The target is glutaredoxin from Candidatus Lokiarchaeota.

Target sequence (residues named without a prefix): MYEDIDFIEEDGKIATNELTVFALSTCGFCRRGLNFLRENEVKFRYVYVDKIDIEKKSKIKESLKKKFNRRVAFPFLVCNDEKAIVGFVKSDWEEICGL

Starting antibody Fv (heavy chain H: and light chain L:, each numbered sequentially): VH: QVQLPESGPRLVKPSETLSLTCSVSGESISSSRYAYTWIRQHPGKGLEWIGNIYHNGITEYSPSLKTRLTISIDTSKNQFYLRLNSATAADTAVYYCARDNRGGLIFEANEEPENVWGQGTTVTVSS VL: DIVMTQSPLSLPVTPGEPASISCRSSQSQVDDDGTVDYDWYLQKPGQSPQLLIYLDDYRFSGVPDRFSGSGSGTYFTLKISRVEAEDVGVYYCMQDYPGTYTFGQGTKVEIK

Modelled complex:
Amino acid sequence: MYEDIDFIEEDGKIATNELTVFALSTCGFCRRGLNFLRENEVKFRYVYVDKIDIEKKSKIKESLKKKFNRRVAFPFLVCNDEKAIVGFVKSDWEEICGL
Amino acid sequence: QVQLPESGPRLVKPSETLSLTCSVSGESISSSRYAYTWIRQHPGKGLEWIGNIYHNGITEYSPSLKTRLTISIDTSKNQFYLRLNSATAADTAVYYCARDNRGGLIFEANEEPENVWGQGTTVTVSS
Amino acid sequence: DIVMTQSPLSLPVTPGEPASISCRSSQSQVDDDGTVDYDWYLQKPGQSPQLLIYLDDYRFSGVPDRFSGSGSGTYFTLKISRVEAEDVGVYYCMQDYPGTYTFGQGTKVEIK
């Protein structure tokens, strides 16, 4: 699904799920979500979609919209390629991370 | 199979609180998959979104109603509620509750969209 | 506050002919990647509203393919390629913006 995207990998002791974060580099909620994962030592990967080719960004957005039947907004957290959360909501992120 | 009947007093006096219950059957409202919604339809006018509530009690309110509006949920009774304070004749409408999996806080891949409305209940605000 | 403007508000139709309804949002900010998506609902006489189109151009389950959605930014259109008598009712667009849902005024579609 995201085969040509250079994700940034961040290791962590908590690796219960495979977490991918799609984010904007200028977004405060995105930074809060990424920092939440770092502070809790959660393993995840991410990409700033505003820092990649517009064509790749458009493909990501359409792929997520098609797969999840949901408007794409950031941060967009994907868990095990099966579940997603739009926006940083601490309690929901805690649950999906196994915290 | 999912049903969302609305209930409550059909006549409300001005300045009193308009109170409605949506009783959900055929599913549990404790799931994070859904947004539970109040919408109203004024006589001879269109639809107006009132607000949403989620299983965990988080709410989103229409800005025009927010100062008078409380939406609450009781997952043990499988019900959610509308309270609109200081009712006026402008609050006369058909009130619907609804449920949608596209508004949920957590959502699943390849899930078919679901959208269910109640049958509506008419509330008249009159002396 | 967001205002959704539908046009026309009344649409008399002849069965077999195409029909088109437009919807415009007063929201001037399209994104900082906060794109606006639209739903379309039909309320047939005596019934509760029913979802027709979601996320701009996806048809809800069971909706005939004569219905299609299109548009971009703040301007969206619902098209019926060949109107049938069962298509009468009031059509509403709705904007799905995070934390806020806004309906248009409605377009009453009726047979001439």

Every structure and binding outcome here is a computational prediction rather than an assay result.

Step 1 makes the change L:Y97->G in CDR-L3, where the tyrosine only grazes target R71. Predicted affinity is about level with that of the parent, the best design so far, and the change is dropped. Glycine makes equally faint contact, suggesting that the ring contributes little.

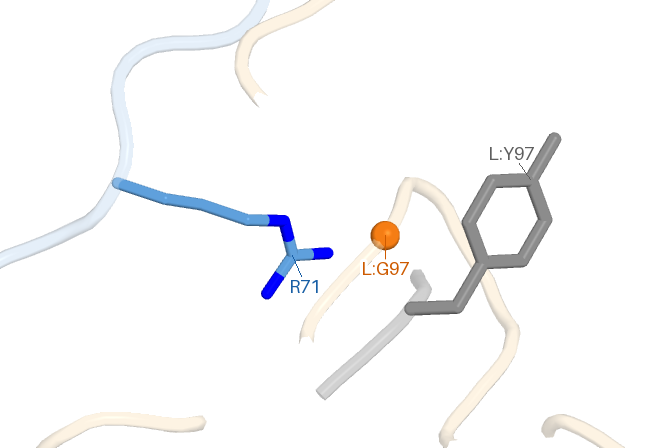
L:Y97->G beside target R71, with the old side chain gray, the new one orange and target residues blue. Only one of the repeated predictions is pictured each time, with dashes for its possible hydrogen bonds; the text counts only contacts that most of the models share.

Step 2, L:D33->Y, replaces a CDR-L1 aspartate that forms a salt bridge with K61. The variant matches the parent in silico and is set aside. Tyrosine rests against L24 instead, and this packing, with some rearranged backbone hydrogen bonds, may offset the lost charge pair.

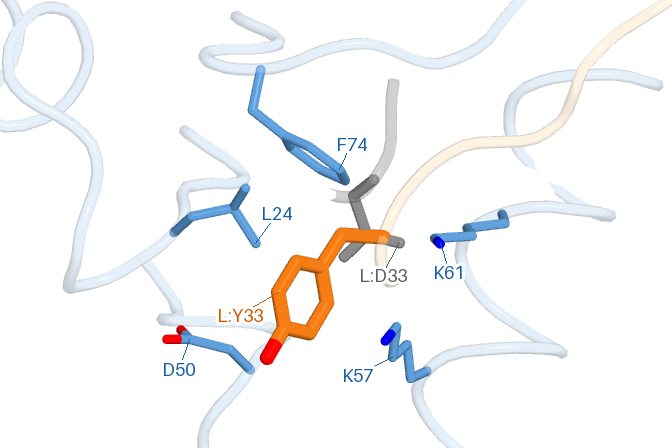
L:D33->Y among target L24, D50, K57, K61 and F74.

Step 3 introduces H:G103->D in CDR-H3, at a glycine that brushes R70. Predicted affinity rises sharply, and the variant becomes the parent. The aspartate forms a salt bridge with R70, while L:D32 pairs with K61 and L:D96 with R70. Added negative charge probably suits this basic target loop, which carries both R70 and R71.

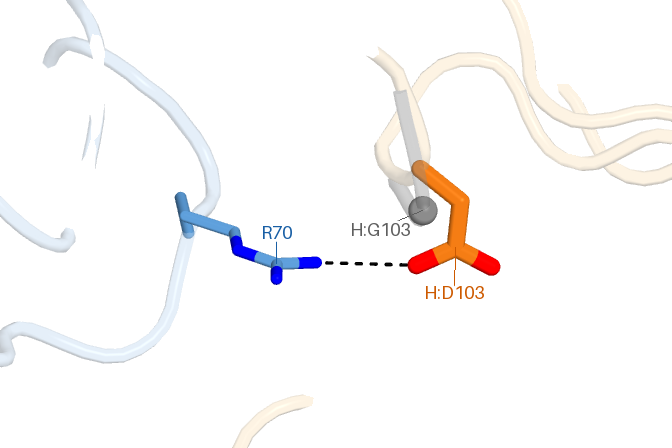
H:G103->D beside target R70.

In step 4, H:L105->P alters a CDR-H3 leucine that lies against D92. Predicted binding is essentially unchanged, so the parent stays. Proline only skims A84, I85 and D92, and the bridge from H:D103 to R70 disappears. New packing of H:F107 against F76 and I85 may compensate.

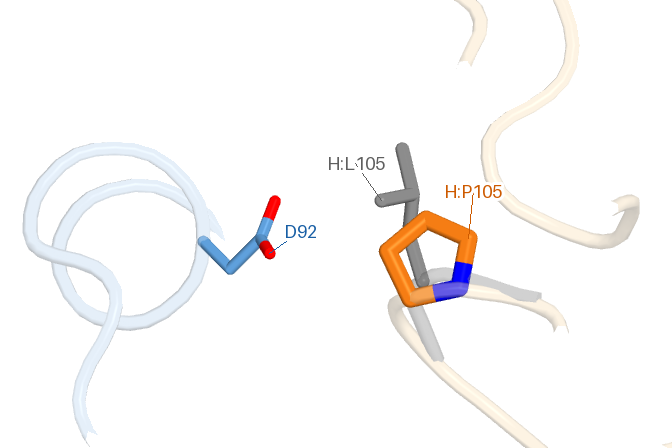
H:L105->P next to target D92.

Step 5 combines H:E108->I/L:D37->Y. The CDR-H3 glutamate packs against K83, while the CDR-L1 aspartate forms a salt bridge with K65 and touches R71. The pair is predicted to improve binding, and both changes enter the parent. Isoleucine keeps the K83 contact, and tyrosine lies against K65 and R71, although the bridges from L:D32 to K61 and L:D96 to R70 are lost. Lysine and arginine have long hydrocarbon stems that plausibly welcome such packing, but neither change can be credited alone.

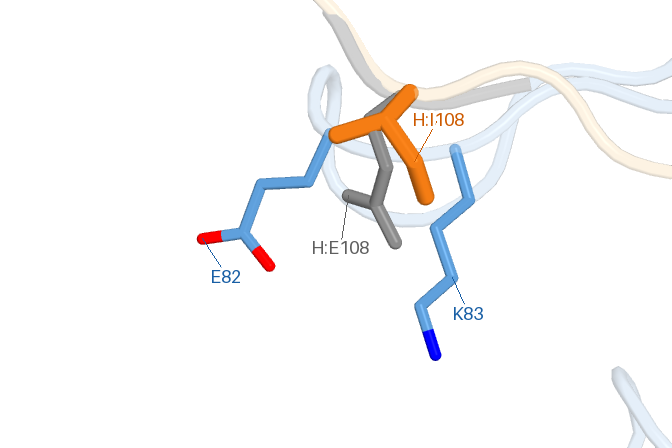
H:E108->I with target E82 and K83.

Step 6 tries H:L105->F/H:N110->D in CDR-H3. The leucine contacts D92, and the asparagine shares a backbone hydrogen bond with K67. Predicted affinity falls steeply, and the pair is discarded. The backbone bond survives, but phenylalanine makes only glancing contacts, H:D103 loses its bridge to R70, and L:Y58 loses its hydrogen bond to E62. Either the bulk or the added charge could be unsettling the loop.

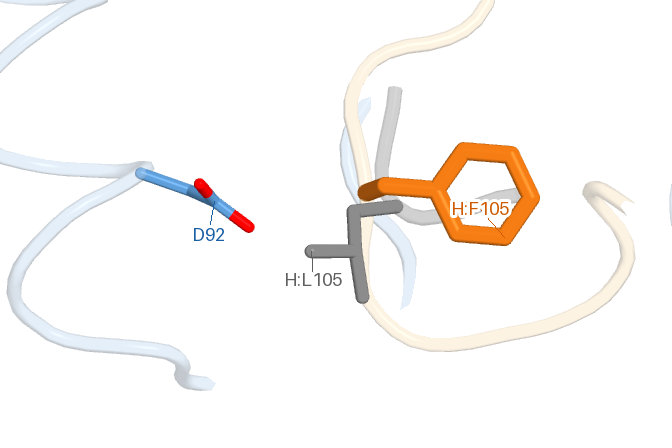
H:L105->F near target D92.

Step 7 makes L:T35->L/L:L55->E. The CDR-L1 threonine hydrogen-bonds to K61, and the CDR-L2 leucine nestles among K65, N69, R70 and R71. The variant underperforms badly in silico and is rejected. It cannot be placed reliably on the target, so its contacts offer no explanation. Removing the threonine hydroxyl or burying a carboxylate could each be costly.

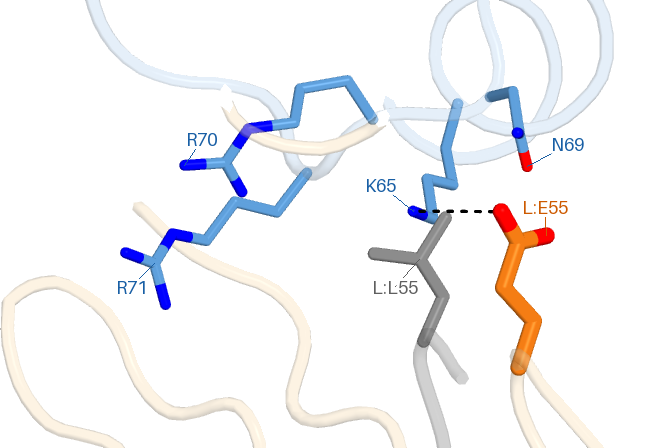
L:L55->E among target K65, N69, R70 and R71.

Step 8, L:Y54->K/L:Y58->R, replaces two tyrosines. The first, in the framework, scarcely reaches N69; the second, in CDR-L2, hydrogen-bonds to E62 and leans on K65 and K66. Together the changes are predicted to impair binding, and neither is kept. Both new residues hydrogen-bond to N69, and salt bridges form elsewhere. These gains apparently fail to repay the lost contacts of L:Y58, though extra positive charge near the target's lysines may also matter.

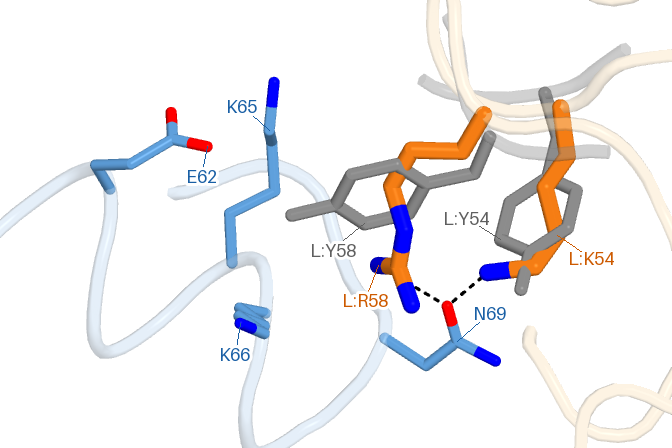
L:Y54->K/L:Y58->R with target E62, K65, K66 and N69.

Step 9 applies L:Y37->K to the tyrosine lying against K65 and R71. Predicted affinity falls, so tyrosine remains. Lysine keeps the contact with R71 but loses K65, and H:F107 no longer packs against A84. A flexible cation is probably a poorer partner than an aromatic ring for two basic residues.

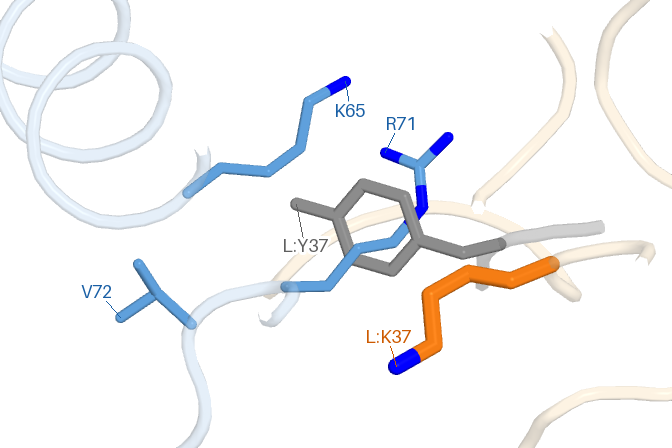
L:Y37->K beside target K65, R71 and V72.

Step 10 tests H:F107->W in CDR-H3. The phenylalanine contacts F68, R70, A84 and V86, and its backbone hydrogen-bonds to that of A84. The change is predicted to impair binding severely and is dropped. Tryptophan retains the backbone bond but trades packing against F68 and A84 for R71 and F76. The H:D103 bridge to R70 and the L:Y58 bond to E62 also vanish, suggesting that the larger ring forces its surroundings to adjust.

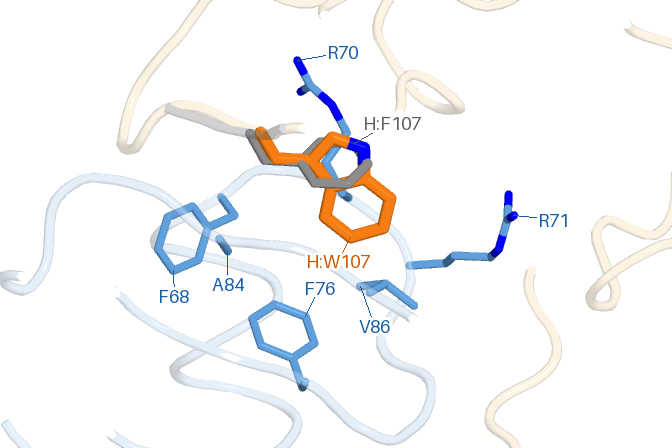
H:F107->W among target F68, R70, R71, F76, A84 and V86.

In step 11, L:P98->L replaces a CDR-L3 proline that sits against R71. The variant underperforms in silico, leaving the parent in place. Leucine hardly engages R71, although L:L55 gains a backbone hydrogen bond to K65. The rigid proline may hold the loop in a shape that fits the arginine.

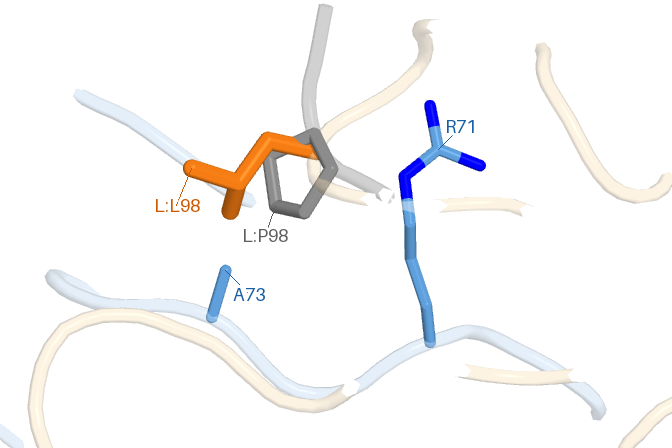
L:P98->L near target R71 and A73.

Step 12 is H:A109->G. This CDR-H3 alanine touches K67, F68 and E82 and pairs with the backbone of E82. Predicted affinity falls a long way, and alanine is retained. Glycine preserves the backbone bond, but the packing disappears and the binder shifts on the target. The methyl group likely anchors the loop while also limiting its flexibility.

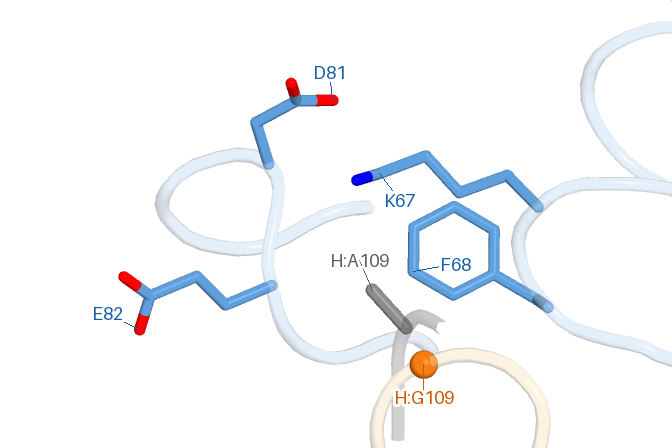
H:A109->G with target K67, F68, D81 and E82.

Step 13, L:Y58->W, returns to the tyrosine that bonds to E62 and contacts K65 and K66. The change is predicted to impair binding and is not adopted. Tryptophan still lies against both lysines but makes no bond to E62. Arginine also lost that bond in step 8, which points to a role for the tyrosine hydroxyl.

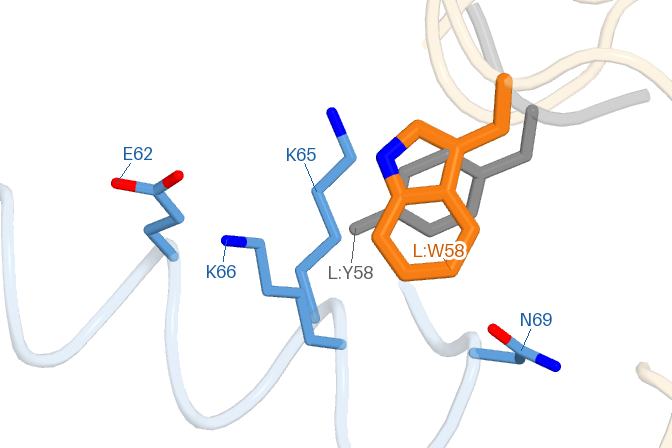
L:Y58->W beside target E62, K65, K66 and N69.

Step 14 makes H:F107->A, at the phenylalanine contacting F68, R70, A84 and V86. The variant outperforms the parent in silico and replaces it. Alanine gives up V86 but keeps the other contacts, including the backbone bond to A84. H:D103 loses its bridge to R70, while backbone hydrogen bonds appear from H:N101 and H:G104 to R70 and from L:L55 to K65. Taken with the tryptophan result, this suggests that less bulk lets the loop settle around R70.

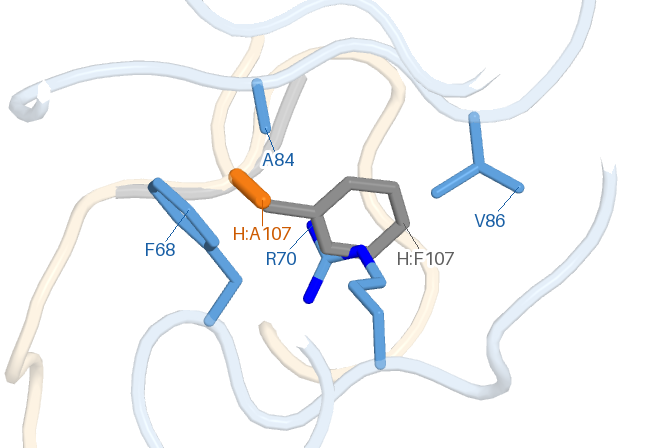
H:F107->A among target F68, R70, A84 and V86.

Step 15 pairs H:A107->E/L:D33->Q. The alanine sits against F68, R70 and A84, and the aspartate bridges to K61. Predicted affinity falls drastically, and the parent stands. No dependable bound arrangement emerges. Since L:D33 tolerated tyrosine in an earlier parent, a charge crowded against F68 is the likelier cause, but the two changes are not separated.

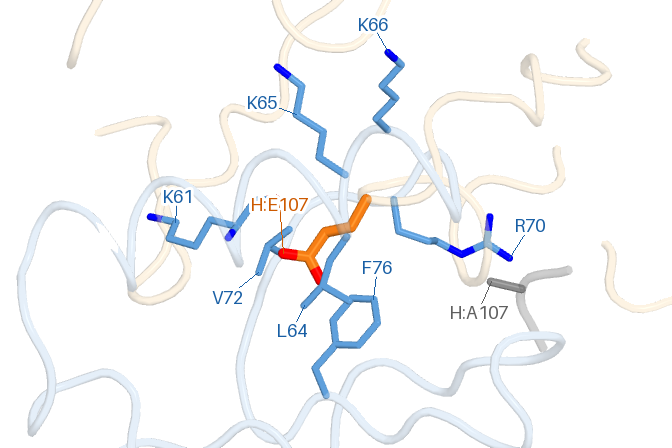
H:A107->E, laid onto the parent's pose, with target K61, L64, K65, K66, R70, V72 and F76.

Step 16 tries H:L105->P in the current parent, where the leucine still touches D92. Predicted affinity holds roughly steady, and leucine stays. Proline again only skims A84, I85 and D92, and L:L55 loses its packing against R71. The leucine's contact with D92 thus seems dispensable in both backgrounds.

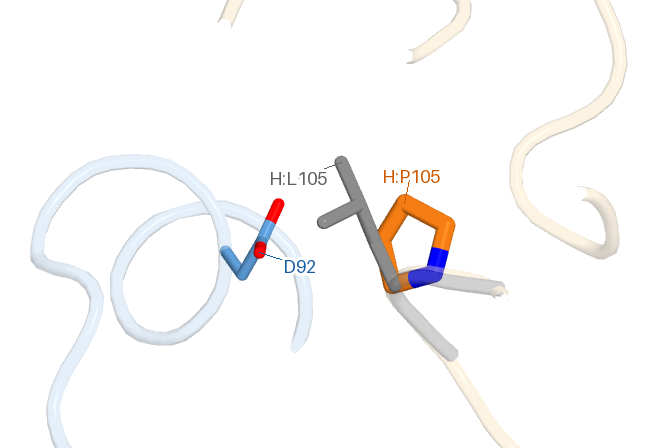
H:L105->P beside target D92.

The best design overall comes from step 14. It carries H:G103->D/H:F107->A/H:E108->I/L:D37->Y and far outperforms the starting Fv in silico, with a confidently modelled interface.

Final sequence: VH: QVQLPESGPRLVKPSETLSLTCSVSGESISSSRYAYTWIRQHPGKGLEWIGNIYHNGITEYSPSLKTRLTISIDTSKNQFYLRLNSATAADTAVYYCARDNRDGLIAIANEEPENVWGQGTTVTVSS VL: DIVMTQSPLSLPVTPGEPASISCRSSQSQVDDDGTVYYDWYLQKPGQSPQLLIYLDDYRFSGVPDRFSGSGSGTYFTLKISRVEAEDVGVYYCMQDYPGTYTFGQGTKVEIK

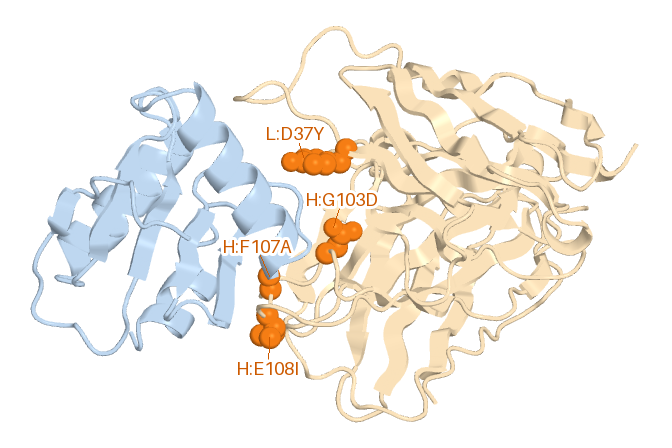
The final complex, with the target pale blue, the binder pale orange and side chains that differ from the start as orange spheres.

Against this target, the predictions favor a CDR-H3 that makes backbone hydrogen bonds with the strand residues E82 and A84 and with K67, N69 and R70. Small nonpolar side chains suit the positions facing F68, with alanine preferred over aromatic rings at H:107 and over glycine at H:109. Aspartate is favored at H:103, where it pairs with R71 in the final model, so its value probably lies in complementing the basic loop rather than in one particular bridge.

Around K65 and R71, the predictions favor packing from tyrosine at L:37 and proline at L:98, with a tyrosine at L:58 that also bonds to E62. Isoleucine at H:108 and leucine at L:55 fit the same pattern of packing against basic residues, though both positions were varied only in pairs. L:33, L:97 and H:105 each tolerate at least one substitution. The predictions disfavor extra bulk at H:107, lysine at L:37 and, less certainly, glutamate at H:107 or L:55, even with target arginines nearby.